# Tuning an antibody Fv against a mosquito Fido domain

The starting design was an antibody Fv, a pair of heavy and light variable domains, that could not be placed reliably on its target. That target was the Fido domain of the protein adenylyltransferase Fic from *Culex quinquefasciatus*. All structures and outcomes here came from computer prediction rather than measurement.

Target sequence: ITLKDLLEIHRRVLGHVDPVEGGEFRRTQVYVGGHIPPGPGDLSILMSRFEGWLNAEQSFLMHPVRYAAMAHYKLVHIHPFSDGNGRTSRLLMNTLLMRAGYPPVIIQKQHRHKYYDYLQVANEGDIRPFVRFIAD

Starting design: VH: EVQLVQSGAEVKKPGESLKISCKGSGYTFIFFQVGWVRQMPGKGLEWMGIIYPFLEFERYSPSFQGQVTISADKSITTAYLQWSSLKASDTAMYYCARSTHTGGKVTIHWGQGTLVTVSS VL: DIVMTQTPLSSPVTLGQPASISCRSSQSLVDSDGRLFFFWLQQRPGQPPRLLIYEVSKRASGVPDRFSGSGAGTDFTLKISRVEAEDVGVYYCMQALGSTWTFGGGTKVEIK

Computed backbone of the complex, before any changes:
């Protein structure tokens, strides 16, 4: 997955609603639940590093479910777009899951805190609760 | 609730190395930024830099770029501020801080501070 | 970097009287979406800073209503309607636009 692929995904997410902003990084600082993400001046370098991480050999060594979830969280945490960050990140995660032979997932709003908690436990080395949560 | 607990006071000599810590609890550490602030004796607050632990990305104030290293260990929810060679002018109180934005309200959580004294 | 300039440097005040602190930023802190990245902090003697005001005028949790913030463009004001003994300390303005924070130089409020 390249940065060009990510921008195209975002363009398709927003293309019929906001074709001008589709595939474009935000130029404004924002508040996102739980934090202030990196400023717009840092987005180019962060997205370049994210592309590098996505395609690095050491990233492919982790469990595919963890890899897909980490990709989702890195993109959400950078928050590179003015809108469509959630949908774009979920599409990326599901693309990575399907490439690894897993079914796609839908994370309902009421279950988001569990998803983040299980990802933290998976990041610390125990993937079993997170894999179980995703399988539901 | 969010808590930031810093390592204890340090007394050092010029040229020595030092790494002070800020351990977070009560939140999912990997999703939140941690900033470092210096306050020299009798002076105001100075922003030193920030780290986004999940992104492994740090941004430094121009005044502190190359003077300190900011890092984090996600497995133990801890951020660090490190000097390779301390100077007497590094004598100050150092705070870690993070902001939260929940339900439209902003909160800033501060560590208790770490006093660093560098003297011959 | 965005420079924050506070006045006055010191504000001795009679108990029960108002105090007013000004802060000027070197550039607008209002994002194109209208969001405000301007804050007031209080630091009591021997304590870490605490947040008083966020988004120019919104009081943080637990902050008494005698504290109010206002501002437009690059000029911001913190007012204490009736200064109490517990209000002694140093007050800082702060901006968080972008990934950097910058602080004003501080205003010491003390009882004369």
């Amino acid at each position: 997955i390249t940065l060009k692929d990510l921008l195209e995904i975002h363009r398709r997410v927003l293309g019929h609603v906001d074709p001008v902003e589709g595939g474009e990084f935000r130029r404004t600082q924002v508040y996102v639940g739980g934090h202030i993400p990196p400023g717009p001046g840092d987005l180019s370098i962060l997205m370049s590093r994210f592309e590098g991480w996505l395609n690095a050999e050491q990233s492919f060594l982790m469990h595919p479910v963890r890899y897909a979830a980490m990709a989702h969280y890195k993109l959400v945490h950078i928050h590179p777009f003015s809108d469509g960050n959630g949908r774009t990140s979920r599409l990326l995660m599901n693309t990575l899951l399907m490439r690894a032979g897993y079914p796609p997932v839908i994370i309902q709003k009421q279950h988001r805190h569990k998803y983040y908690d299980y990802l933290q436990v998976a990041n610390e080395g125990d993937i079993r609760p997170f894999v179980r949560f995703i399988a539901d | 609730e969010v808590q930031l607990v810093q390592s204890g006071a340090e007394v050092k000599k010029p040229g020595e190395s030092l790494k002070i810590s800020c351990k977070g609890s009560g939140y999912t550490f990997i999703f939140f930024q941690v900033g470092w602030v210096r306050q020299m004796p009798g002076k105001g607050l100075e922003w030193m830099g920030i780290i986004y632990p999940f992104l492994e990305f740090e941004r430094y104030s121009p005044s502190f770029q190359g003077q300190v290293t900011i890092s984090a260990d996600k497995s133990i929810t801890t951020a660090y501020l490190q000097w390779s060679s301390l100077k007497a002018s590094d004598t100050a109180m150092y705070y870690c801080a993070r902001s939260t934005h929940t339900g439209g309200k902003v909160t800033i959580h501060w560590g208790q501070g770490t006093l660093v004294t560098v003297s011959s | 970097d965005i420079v924050m300039t506070q006045t006055p440097l010191s504000s001795p005040v009679t108990l029960g009287q108002p105090a007013s602190i000004s802060c000027r930023s070197s550039q607008s802190l209002v994002d194109s979406d209208g969001r405000l990245f301007f804050f007031w902090l209080q630091q009591r003697p021997g304590q870490p800073p605490r947040l008083l005001i966020y988004e120019v005028s919104k009081r943080a949790s637990g902050v008494p209503d005698r504290f109010s913030g206002s501002g437009a463009g690059t000029d911001f004001t913190l007012k204490i309607s009736r200064v109490e003994a517990e209000d002694v300390g140093v007050y800082y303005c702060m901006q968080a636009l972008g990934s950097t924070w910058t602080f004003g130089g501080g205003t010491k409020v003390e009882i004369k």

Numbering runs sequentially along each chain, not by an antibody scheme, and binder residues are labelled heavy or light. Each trial mutated the incumbent, the best design so far, and was compared with it.

## Trial 1: Heavy S99F

Heavy S99F, in CDR-H3, ranked better and became the incumbent. The serine's contacts were uncertain, but the phenylalanine rested against Ile36 in a target loop. Pairing these hydrophobic side chains may have helped this particular design settle into place.

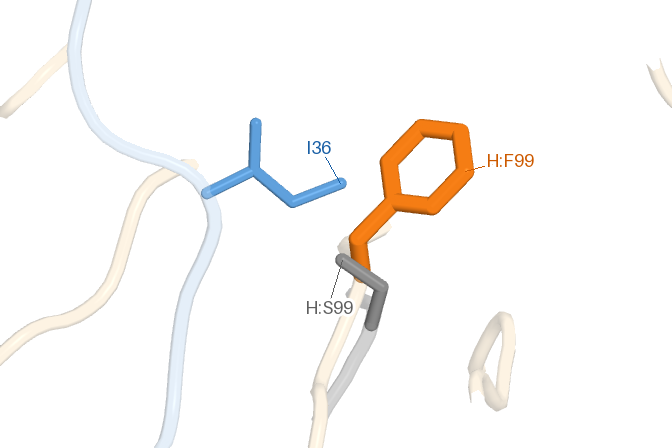
Heavy S99F, with the old side chain in gray, the new one in orange and target Ile36 in blue. Throughout, dashed lines are the polar contacts of just the one model drawn; only those that persist from model to model count as bonds in the text.

## Trial 2: Heavy Q33T, F54I, R59Q; light R35F

Heavy Q33T, F54I and R59Q with light R35F ranked far worse. In the incumbent, heavy Phe54 lay against the target's helical Met70, Tyr73 and Lys74, and heavy Arg59 formed a salt bridge with target Asp42. Heavy Gln33 and light Arg35 only grazed the target. The variant had no dependable placement, perhaps through lost packing or charge pairing, though no single mutation could be blamed.

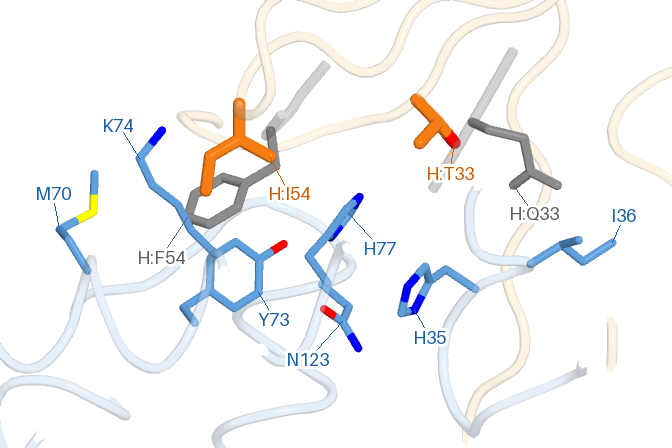
Heavy F54I and Q33T with target His35, Ile36, Met70, Tyr73 and Lys74.

## Trial 3: Heavy H101I

Heavy H101I left predicted binding essentially unchanged and was not kept. Both residues touched target Tyr31 and made a backbone-to-backbone hydrogen bond with target Gly34. Isoleucine added packing against target Gly34 and His35, to no evident benefit. Bonding through the backbone may explain the tolerance.

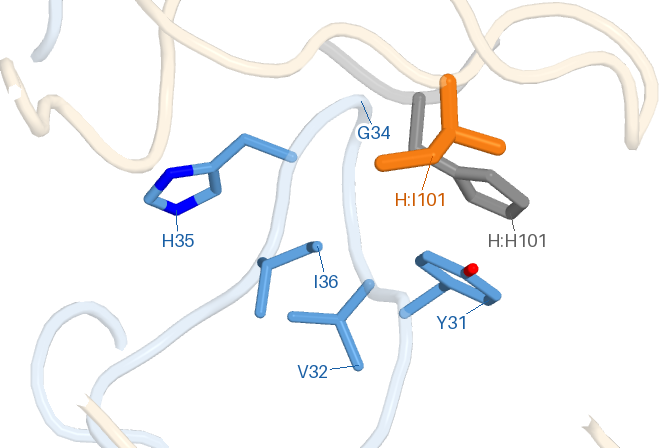
Heavy H101I beside target Tyr31, Gly34 and His35.

## Trial 4: Heavy F57D

With heavy F57D, the modelled interaction got much weaker. The CDR-H2 phenylalanine had leaned on the target's helical Asp42 and Leu46, whereas the variant could not be positioned with confidence. Aspartate probably suited neither neighbour, offering little to the leucine and repelling the other carboxylate.

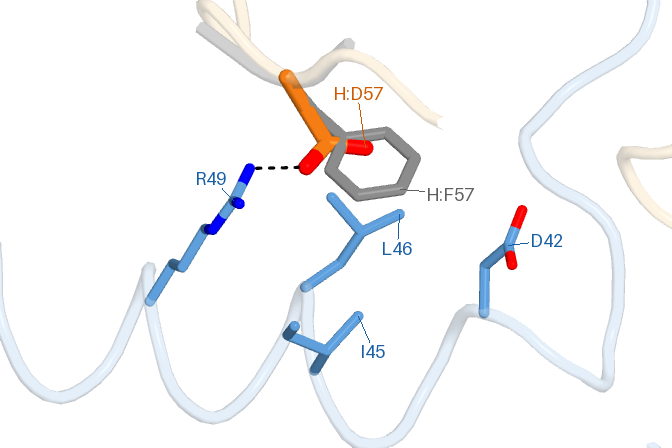
Heavy F57D with target Asp42, Ile45, Leu46 and Arg49.

## Trial 5: Heavy I30P, F31Y, L55I, H101V

Together, heavy I30P, F31Y, L55I and H101V underperformed in silico. In CDR-H1, heavy Ile30 had skimmed target Gln120, while proline reached target Tyr73, Tyr116 and His77. Heavy Tyr31 gave up the phenylalanine's contact with target Tyr73 but gained others, including a hydrogen bond to the target Val76 backbone. Heavy Ile55 lost target Pro38, and heavy Val101 behaved much as isoleucine had. The broader contacts did not explain the decline.

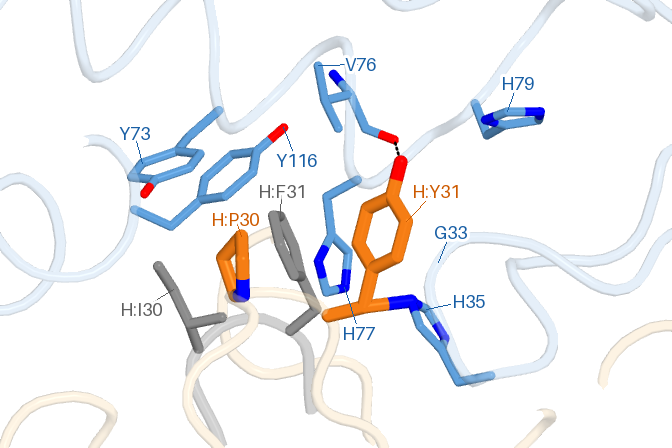
Heavy F31Y and I30P among target His35, Tyr73, Val76, His77 and Tyr116.

## Trial 6: Heavy T28N

Heavy T28N was slightly superior by the score and was carried forward. The CDR-H1 threonine had no consistent partner, while asparagine met target Gln120. Nearby, heavy Ile30 gained packing against target Asn123, and heavy Phe32 against target Gly34. A somewhat closer fit of the loop may account for the small gain.

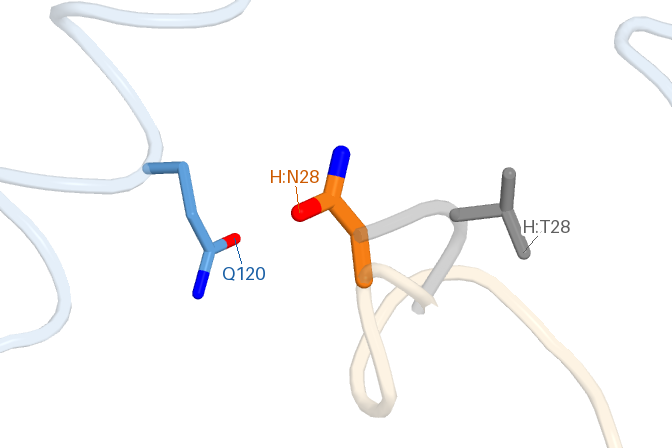
Heavy T28N next to target Gln120.

## Trial 7: Heavy F99N, V106T; light F37G, A96E

Heavy F99N and V106T with light F37G and A96E ranked about level with the incumbent, which stayed. Heavy Asn99 still touched target Ile36, but heavy Thr106 lost target Tyr31. Removing the light Phe37 ring erased its packing against target Gln29, Val30, Tyr31 and Ile36, and light position 96 remained peripheral. The binder shifted, and new hydrogen bonds from heavy Asn28 to the backbone of target Asn123 and Glu124 may have helped offset the losses.

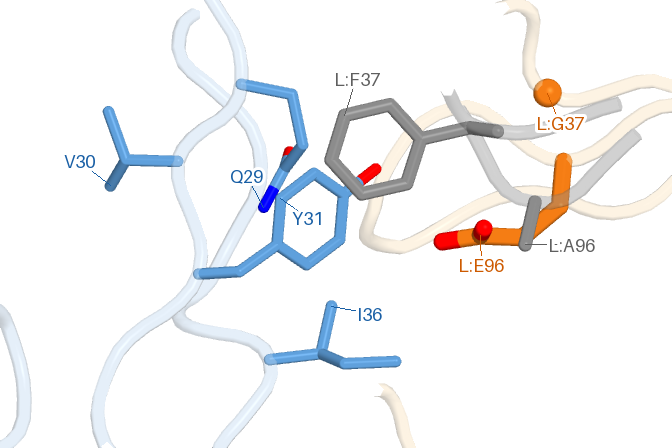
Light F37G and A96E with target Gln29, Val30, Tyr31 and Ile36.

## Trial 8: Heavy F54L

Heavy F54L made little difference to predicted binding, so the incumbent stood. Leucine retained the ring's contacts with target Tyr73, Lys74 and His77, lost target Met70, and hydrogen-bonded through its backbone to target Lys74. This patch apparently did not require an aromatic partner.

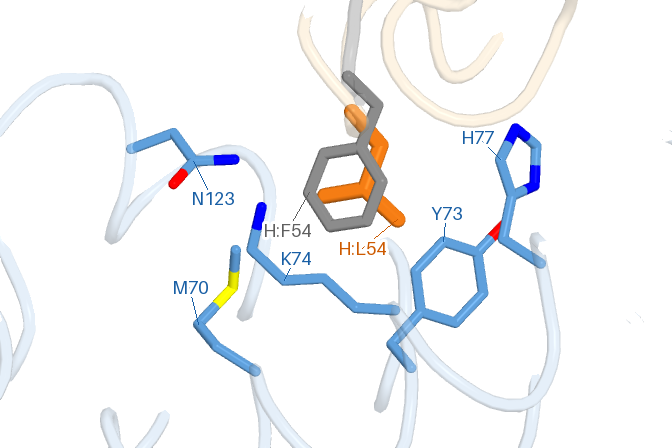
Heavy F54L against target Met70, Tyr73, Lys74 and His77.

## Trial 9: Heavy F54L, L55I, T100S; light D31G

Combining heavy F54L, L55I and T100S with light D31G improved predicted binding, and all four were kept. This time heavy Leu54 retained target Met70. Heavy Ile55 traded target Pro38 for Leu46 and Lys74 while holding His77 and Ile78. Heavy Gln33 and Tyr52 gained hydrogen bonds to the target Ile36 backbone, while heavy position 100 and light position 31 stayed marginal.

CDR-H2 may have fitted the helices better, but no mutation could take the credit: F54L alone had been neutral, and L55I had appeared in a losing combination.

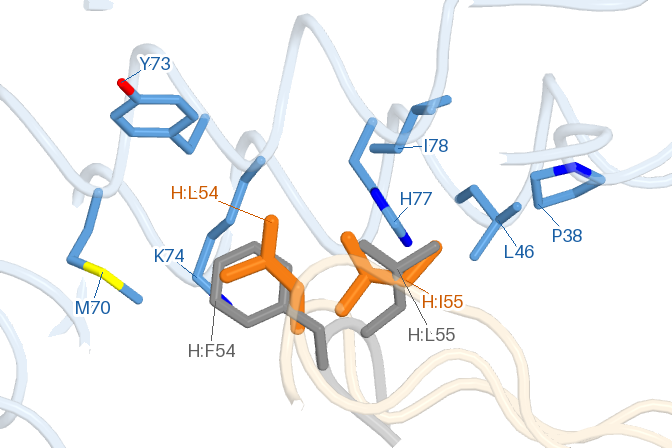
Heavy L55I and F54L with target Pro38, Leu46, Met70, Lys74, His77 and Ile78.

## Trial 10: Light D33K

Light D33K outperformed the incumbent in silico and replaced it. Neither aspartate nor lysine at this CDR-L1 position touched the target consistently, so contacts offered no explanation. A longer-range effect of the charge reversal was one possibility.

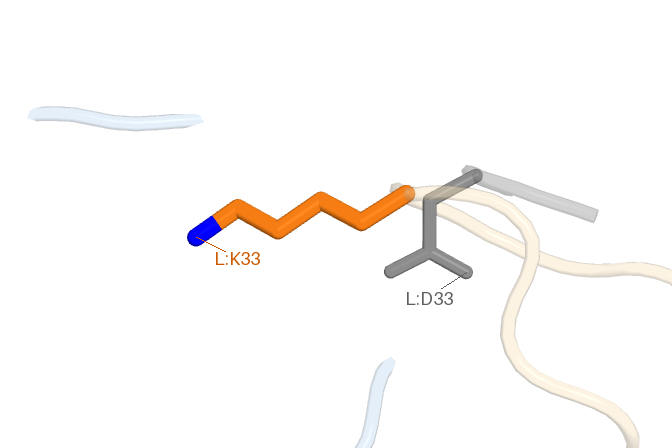
Light D33K, with no target residue near enough to be drawn.

## Trial 11: Light R35W

Light R35W reduced predicted binding. Arginine had rested against target Tyr31, and tryptophan covered target Val30 as well. Other contacts came and went, with heavy His101 losing its hydrogen bond to the target Val32 backbone. The bulky ring may have disturbed the fit, or the positive charge may have mattered.

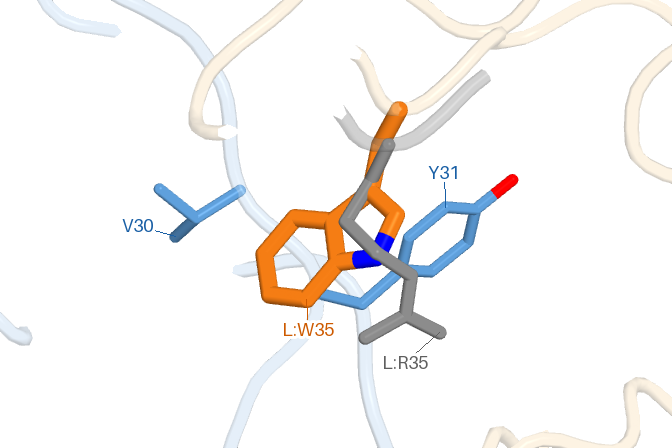
Light R35W beside target Val30 and Tyr31.

## Trial 12: Heavy H101I

On the newer incumbent, heavy H101I again ranked about the same and was set aside. Isoleucine gave up histidine's hydrogen bond to the target Val32 backbone but added packing against target Gly34 and His35. The backbone bond to target Gly34 survived, and the other changes plausibly cancelled out.

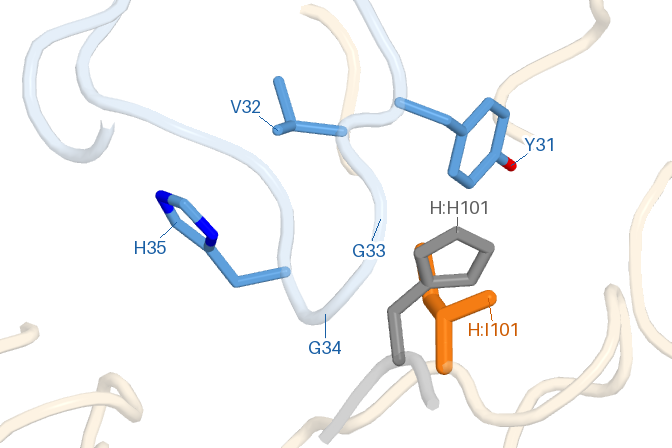
Heavy H101I along the target loop from Tyr31 to His35.

## Trial 13: Heavy I30Q, R59N; light S32T, L97H

Heavy I30Q and R59N with light S32T and L97H proved far inferior by the score. Heavy Asn59 made only a hydrogen bond with target Asp42, where arginine had formed a salt bridge. Heavy Gln30 lost the isoleucine's faint contacts, and light His97 merely brushed target Gln29, where leucine had packed. Light Thr32 stayed on target Gln29 and Val30 and added a hydrogen bond to target Thr28. The missing salt bridge was a plausible cause, but was never tested alone.

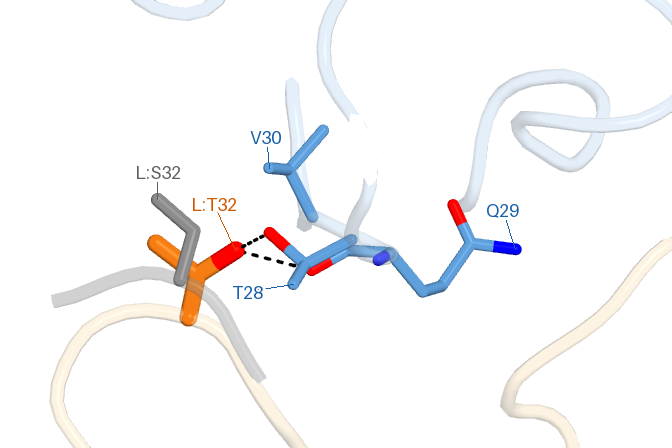
Light S32T with target Thr28, Gln29 and Val30.

## Trial 14: Heavy F99A

After heavy F99A, the modelled interaction was about as strong as before, and the incumbent remained. Phenylalanine had pressed against target His35 and Ile36, while alanine scarcely reached target Gly34. New packing by heavy His101 and Val106 may have compensated. The ring that helped in the first trial seemed dispensable in this background.

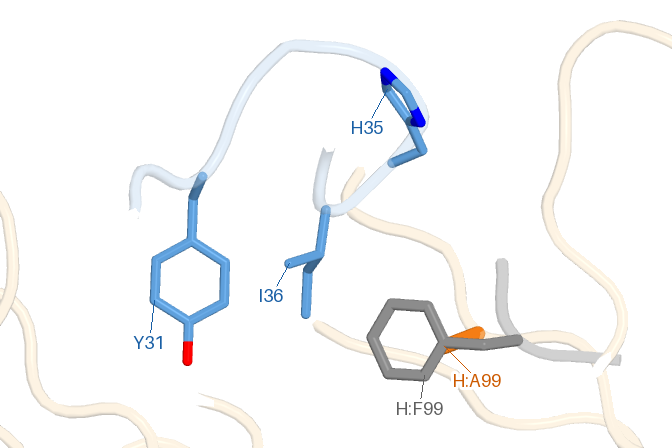
Heavy F99A near target Tyr31, His35 and Ile36.

## The final design

The best design came from trial 10 and carried heavy T28N, F54L, L55I, S99F and T100S with light D31G and D33K. It ranked far better than the start, and its interface was predicted with moderate confidence.

Final design: VH: EVQLVQSGAEVKKPGESLKISCKGSGYNFIFFQVGWVRQMPGKGLEWMGIIYPLIEFERYSPSFQGQVTISADKSITTAYLQWSSLKASDTAMYYCARFSHTGGKVTIHWGQGTLVTVSS VL: DIVMTQTPLSSPVTLGQPASISCRSSQSLVGSKGRLFFFWLQQRPGQPPRLLIYEVSKRASGVPDRFSGSGAGTDFTLKISRVEAEDVGVYYCMQALGSTWTFGGGTKVEIK

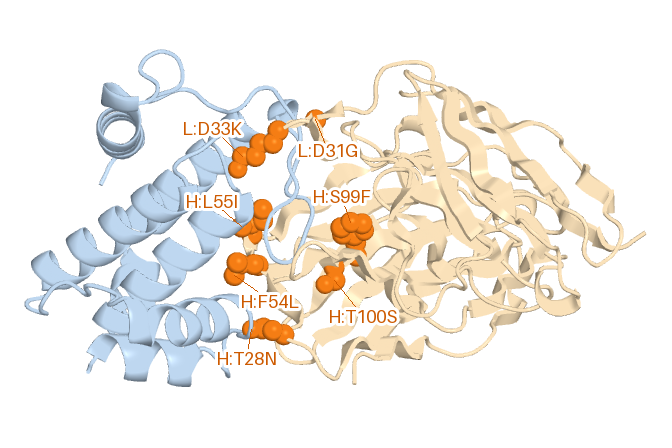
The final complex, with the target in pale blue, the binder in pale orange and side chains that differ from the start as orange spheres.

## What this target wants from a binder

On the target's helices, the predictions favored a hydrophobic CDR-H2: heavy Leu54 against target Met70, Tyr73, Lys74 and His77, heavy Ile55 against target Leu46 and Ile78, and heavy Phe57 over target Asp42 and Leu46. Phenylalanine also served at heavy 54. Beside this patch, positively charged heavy Arg59 paired with target Asp42.

Along the target's loop from Gln29 to Pro38, the favored design combined aromatic packing with hydrogen bonds to the target backbone, supplied by heavy Gln33, Tyr52 and His101 and light Ser32. Heavy 99 and 101 tolerated substitution, while lysine was preferred to aspartate at light 33.

The predictions argued against aspartate at heavy 57, tryptophan at light 35 and, less certainly, removing the charge at heavy 59. Extra contacts alone were a poor guide to better predicted binding.